The binder covers a surface of an Enterococcus histidine phosphatase family protein where aromatic and aliphatic side chains lie among polar and charged ones. It is a 74-residue minibinder, and its second helix supplies much of the contact. All outcomes here are predictions drawn from computer-modeled complexes, and neither structures nor binding are measured.

Target: MEIYFVRHGETYLNKYDRMQGWADTPLTHQGRISAEKCGAYLASKGISQIVSSDLGRTIETSKIIRTQLNITKELYLMPEFRETFFGYFEGELNQNVWPKVAKSKGFKTVNEFYANLKINEVMNAFHEADPQKDAEDYETFITRIKAGLEKLENTFSSDSKILVVTHGNTIRNLAYLIDPQIDCAEVVLNAAITKIALTKHEIKLLFYNQSVNL

Starting binder: MKFFLFEEMNLTEALLFLSRKVKRVYDNAKSPEEKKLAEKYFEKLEKIEKDWKFDPKMYPELKKLIEDFEKDFM

Co-folded model of the target and the binder:
């Protein structure tokens, strides 16, 4: 089974530099253009199935790509591929949230916080800083993503080529789990493509975070 | 993917990106001079962070910092 993962196109919360986990806004005009370019790239890849997280921004991106692929099947929605939930912080300004979380972990700056922690530890810091503890911790987050991969393997044939439209942390953390040598400094870009090979015996990262705008 | 696709990142993404890039250079520094240069980038990031707000003027400043980093360590 070959799986193409795509981060949704740019949204208004992305543009406004605000926390976007389960909070959801439409694609920008540039976000729609990038989704179209992504679809044009994927059109020749022999994709037979489109899977999406159940958030509006991934559904909107998936509909644009589906038009390019001439797929008439309904989208297969999977909440397992959602972005992480930021709980109390959803929709807040990044400039207010990130310094607060860094301080809660004893760092003077976001730069020190982010440079000195692993990406799973950063996610756990958001969970711990949430007054209600509703933000996902890493274990909860990664466990549902692994369940999502298992569900794909059990639902579709071993020779299938599948598109999964999903989110930045979902792609980065999955890629890091498969290959800890990836450069975690890289931001998973909107509409960027990641490809894996999935078998019963192994997961292989074929490429990571490829922009279609170049 | 090119390391220098600044226009594809929002302000937070660019700050976080450069934070880890500078850290990697600092940890892998082959001389005291290279380590000290990386420390200057941590200081510049800290200054940008203190003025962190959603403001179109922040993007050119951070873009220049990323370009300068590329010249110094690429």
């Amino acid at each position: 089974m070959e799986i193409y993962f795509v981060r949704h196109g740019e949204t208004y919360l992305n543009k406004y530099d605000r926390m976007q986990g389960w909070a959801d806004t439409p694609l920008t005009h540039q976000g729609r253009i990038s989704a179209e370019k992504c679809g044009a790239y994927l059109a020749s890849k022999g994709i037979s199935q489109i899977v999406s997280s159940d958030l509006g921004r991934t559904i909107e991106t998936s509909k644009i790509i589906r038009t390019q692929l001439n797929i008439t099947k309904e989208l297969y929605l999977m909440p397992e591929f959602r972005e992480t939930f930021f709980g109390y912080f959803e929709g807040e300004l990044n400039q207010n949230v990130w310094p607060k979380v860094a301080k809660s972990k004893g760092f003077k700056t976001v730069n020190e916080f982010y440079a000195n922690l692993k990406i799973n530890e950063v996610m756990n810091a958001f969970h711990e800083a949430d007054p209600q503890k509703d933000a996902e911790d890493y274990e909860t987050f990664i466990t549902r993503i692994k369940a999502g991969l298992e569900k794909l393997e059990n639902t579709f044939s071993s020779d299938s080529k599948i598109l999964v439209v999903t989110h930045g942390n979902t792609i980065r953390n999955l890629a890091y789990l498969i290959d800890p040598q990836i450069d975690c400094a890289e931001v998973v870009l909107n509409a960027a493509i990641t490809k894996i090979a999935l078998t019963k015996h192994e997961i292989k990262l074929l490429f990571y975070n490829q922009s279609v705008n170049l | 993917m090119k390391f220098f696709l600044f226009e594809e990142m929002n302000l937070t993404e660019a700050l976080l990106f450069l934070s880890r890039k500078v850290k990697r250079v600092y940890d892998n520094a082959k001389s005291p001079e290279e380590k000290k240069l990386a420390e200057k980038y941590f200081e510049k990031l800290e200054k940008i962070e203190k003025d962190w707000k959603f403001d179109p003027k922040m993007y050119p400043e951070l873009k220049k910092l990323i370009e300068d980093f590329e010249k110094d360590f690429m």

Each step is compared with the running best, initially the starting binder. Substitutions are always in the binder, and the residues they contact are the target's.

The first step is K2R with L5M. Binder K2 has no lasting contact, while L5 rests against L189. There is reason to expect that the pair makes binding neither stronger nor weaker, so it is not kept. Neither new side chain engages the target steadily, which suggests that the L189 contact matters little.

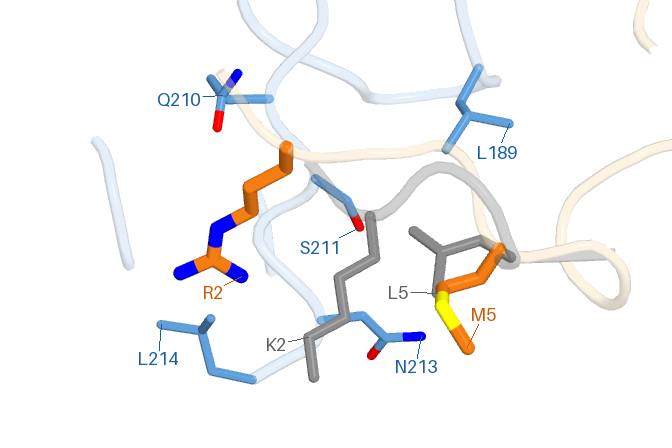
L5M and K2R near target L189, S211 and N213, with old side chains gray, new ones orange and target residues blue. These views use one predicted model apiece and draw its polar contacts as dashes; the discussion ignores those that don't recur across predictions.

Next come E8M and F54P. E8 touches L189 and N213 and hydrogen-bonds to S211, and F54 lies against Y16, its backbone bonded to Q95. Binding-wise, this variant is predicted to be essentially unchanged, and it is set aside. M8 retains only L189, and P54 meets L93 instead, so the original contacts appear replaceable.

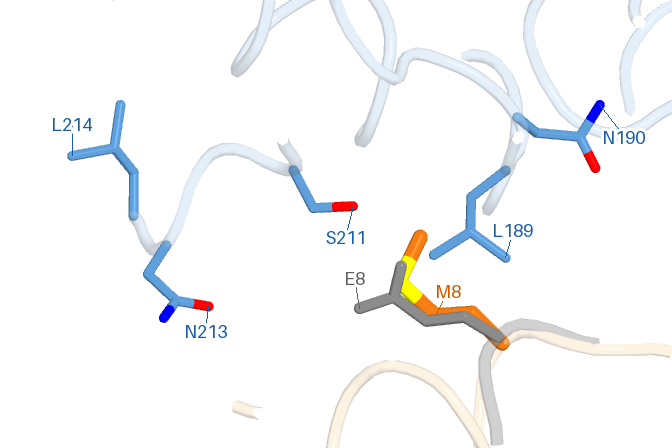
E8M with target L189, S211 and N213.

L11F, F42S and M58G follow. L11 grazes D17, F42 leans on N111, and M58 has no regular partner. Per the model, binding moves upward, and this becomes the running best. S42 hydrogen-bonds to N111, F11 and G58 add no contacts, and binder L15 now reaches V110. A small hydroxyl plausibly suits the asparagine amide better than a phenyl ring, though no single substitution can be credited.

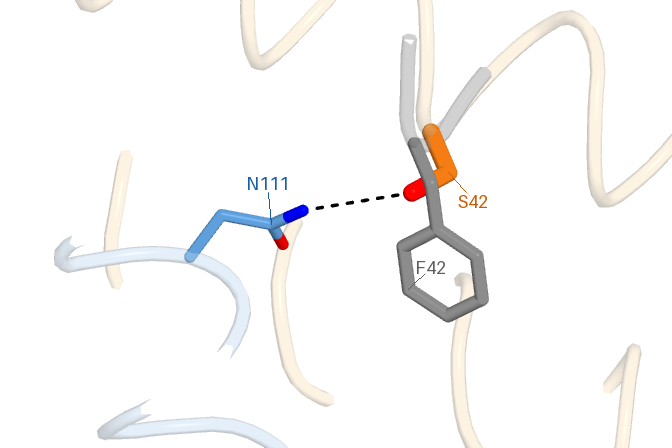
F42S with target N111.

Then come L16P, S42A and E46V. L16 sits against W98 and Y114, S42 bonds to N111, and E46 bonds to T109 near the like-charged E112. There is reason to expect much weaker binding, and the set is dropped. P16 loses W98, and A42 and V46 make only glancing contact. Proline probably disturbs the second helix, but the lost hydrogen bonds may count too.

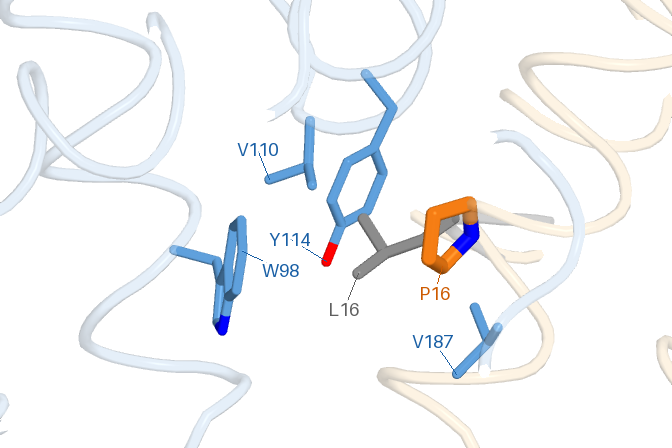
L16P with target W98, V110 and Y114.

E13Q and L16F change a salt bridge partner of R7, which also touches V187, and the leucine beside W98 and Y114. Binding-wise, the variant is predicted to be impaired and is not kept. Neutral Q13 loses the salt bridge. F16 adds V110, but binder T12 loses W98, so the missing charge, crowding by the ring, or both could be responsible.

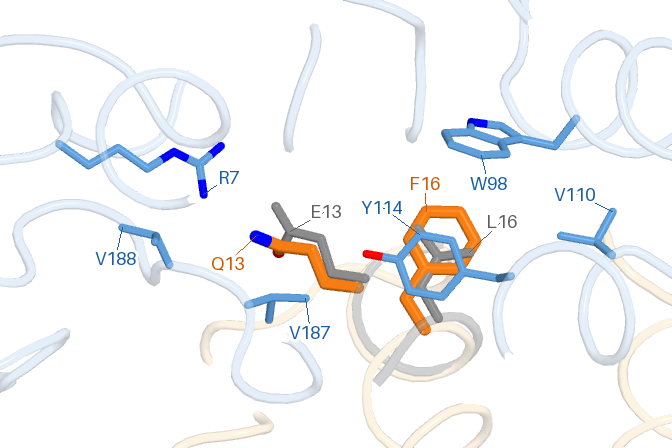
L16F and E13Q with target R7, W98, V110 and Y114.

F4Y and E13D alter a residue with no stable contact and, again, the partner of R7. Per the model, binding moves neither up nor down, and the running best stays. Y4 reaches N213, while D13 preserves both the salt bridge and the V187 contact. Charge seems to matter more than length at position 13.

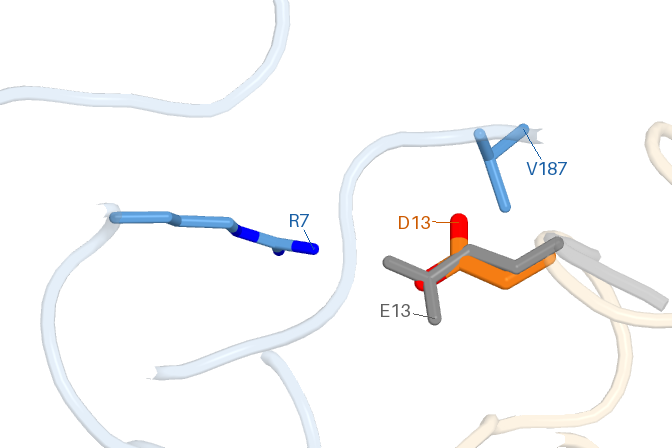
E13D with target R7 and V187.

The next step combines R20M, L45F and E49Y. R20 hydrogen-bonds to the backbone of Y114 and L117 and lies along Y114 and A185. L45 touches N111, and E49 contacts T109 and bonds to the backbone of V110 and N111. There is reason to expect far weaker binding, so these are discarded. The binder shifts: M20 makes no hydrogen bonds, F45 only brushes N111, and Y49 bonds to the backbone of N94 and Q95 instead. The original backbone bonds likely help hold the binder in place.

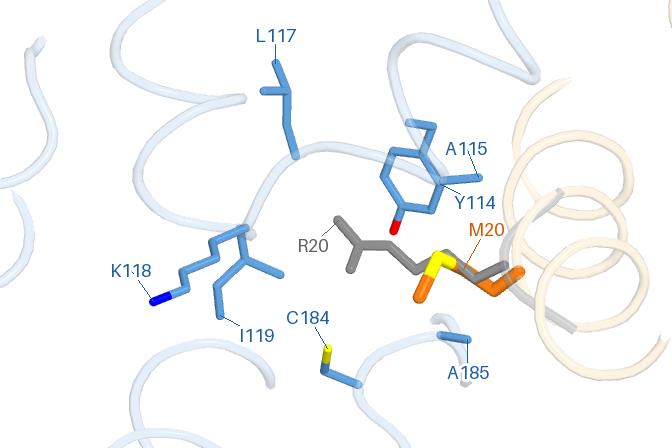
R20M with target Y114, A115, L117 and A185.

F17V, R20V and F54T replace the ring against E186, that same arginine, and the ring against Y16. Binding-wise, the modeled variant is impaired and is dropped. V17 touches E186 and V187, and T54 touches Q95. V20 keeps Y114 and A185 but, like methionine, has no side-chain donor for the backbone there, a possible common cause.

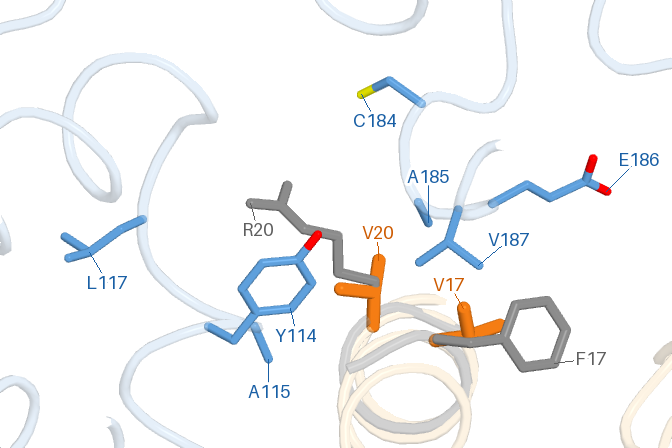
R20V and F17V with target Y114, L117, A185 and E186.

Now take F17Y with E46D. F17 rests on E186, and E46 bonds to T109. Per the model, binding moves upward, making this the running best. Y17 only skims A185, E186 and V187. D46 bonds to both T109 and N111, although E112 remains close, and binder S19 gains Y114 and bonds to the backbone of N111 and A115. The shorter acid may fit this polar patch more closely, but its effect cannot be separated from the tyrosine's.

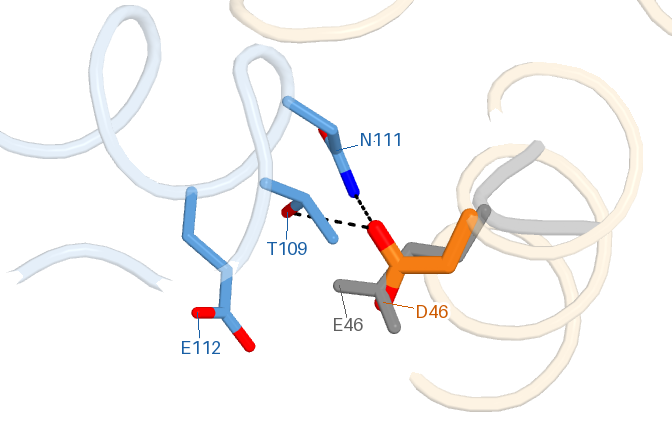
E46D with target T109, N111 and E112.

L5N, K23M and D46Y change the residues facing L189, A115 and the T109/N111 pair, respectively. There is reason to expect weaker binding, and they are not kept. N5 hardly reaches L189, and M23 still meets A115. Y46 touches T109 without hydrogen bonding, and binder S19 loses its recent gains. Those losses apparently outweigh both the removal of a charge near E112 and new contacts at the binder's N-terminus.

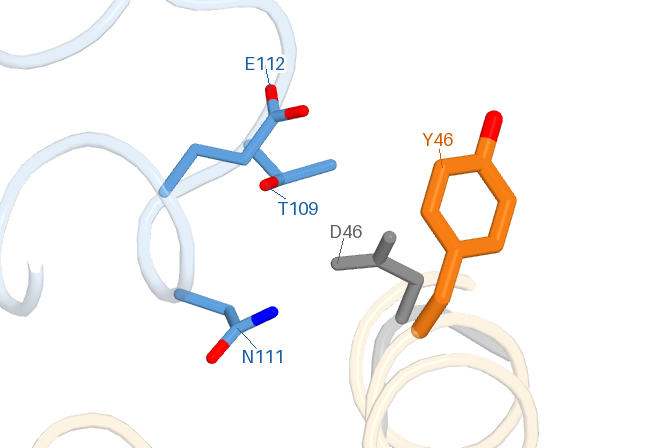
D46Y with target T109, N111 and E112.

L16Y, S19L and E49N come next. L16 contacts W98 and Y114, S19 bonds to N111 and A115, and E49 bonds to the backbone of V110 and N111. Binding-wise, the prediction is a severely impaired variant, which is discarded. Y16 adds V110, but L19 makes no hydrogen bonds, N49 contacts only N111, and binder S42 loses its bonds to N111. Added bulk and a shorter, neutral residue 49 probably disrupt this polar network.

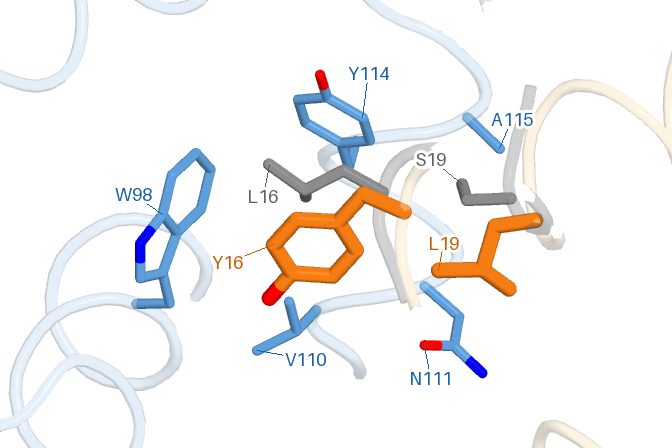
L16Y and S19L with target W98, N111, Y114 and A115.

L5K and P56E replace the leucine on L189 and a loop proline with no settled contact. Per the model, binding stays about level, as does the running best. Neither new residue holds on to the target, and minor contacts come and go elsewhere. Again, L189 looks dispensable.

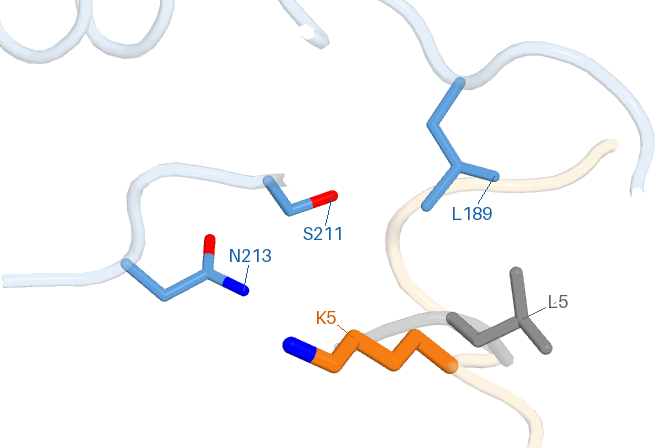
L5K with target L189, S211 and N213.

Then there are E8Q, T12H and K23W. E8 now only brushes L189 and N190, T12 bonds to D17 and N94 while touching W98, and K23 lies on A115. There is reason to expect weaker binding, so the set is dropped. Q8 touches L189, and W23 keeps A115. H12 retains the backbone bond to D17 but trades threonine's side-chain bonds for one to W98, and binder W52 loses its bond to D17. Histidine may fit poorly here, although position 23 could contribute.

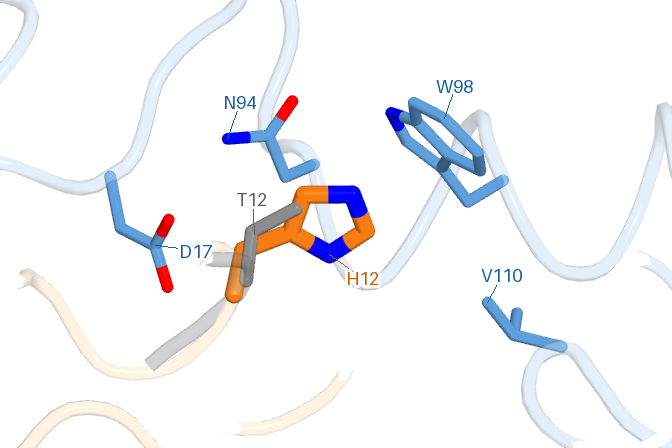
T12H with target D17, N94 and W98.

E8S and R24K alter the light contact with L189 and N190 and a salt bridge to D183. Binding-wise, the variant is computed to be about unchanged and is set aside. S8 touches L189, and K24 maintains the salt bridge, so either positive side chain seems adequate.

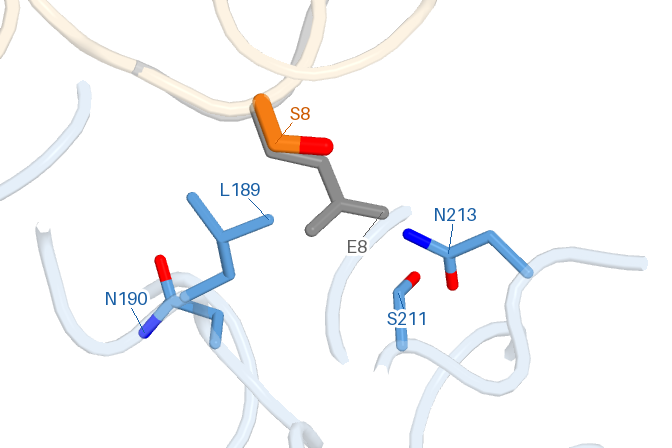
E8S with target L189, N190, S211 and N213.

E8M, S19A and F54V change that same glutamate, the serine bonded to N111 and A115, and the ring on Y16. Per the model, binding moves neither up nor down, and the running best stands. M8 touches L189 and N213, V54 keeps Y16, and A19 touches N111 without hydrogen bonds. Given the earlier leucine variant, small size may matter more at position 19 than the hydroxyl.

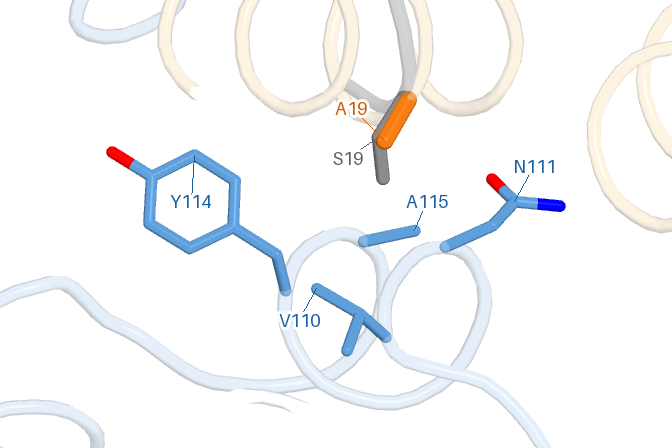
S19A with target N111, Y114 and A115.

The best design overall carries L11F, F17Y, F42S, E46D and M58G. It has a confidently modeled interface and is predicted to bind far better than the starting binder.

Final binder: MKFFLFEEMNFTEALLYLSRKVKRVYDNAKSPEEKKLAEKYSEKLDKIEKDWKFDPKGYPELKKLIEDFEKDFM

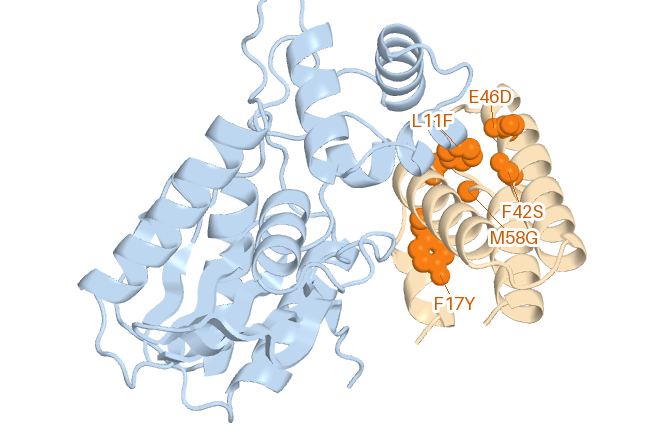
The final complex, with the target pale blue, the binder pale orange and side chains that differ from the start as orange spheres.

The predictions favor small polar side chains around target T109 and N111, namely serine at binder position 42 and aspartate at 46, with a small residue at 19 and E49 reaching the backbone of V110 and N111. On the second helix they favor T12 for D17 and N94, an acid at 13 for R7, leucine at 16 against W98 and Y114, and R20 for the backbone of Y114 and L117. Target D183 is met by binder K21 and either arginine or lysine at 24. Binder W52, never varied, spans N94, W98, P99 and V110, while positions 5, 8 and 54 look tolerant.

Since the substitutions come in groups, the warnings are inferences too. The modeled results argue against proline or aromatic rings at 16, bulk at 12 or 19, a neutral residue at 13 or 49, and hydrophobic replacements at 20 or 46 that give up hydrogen bonds to the target.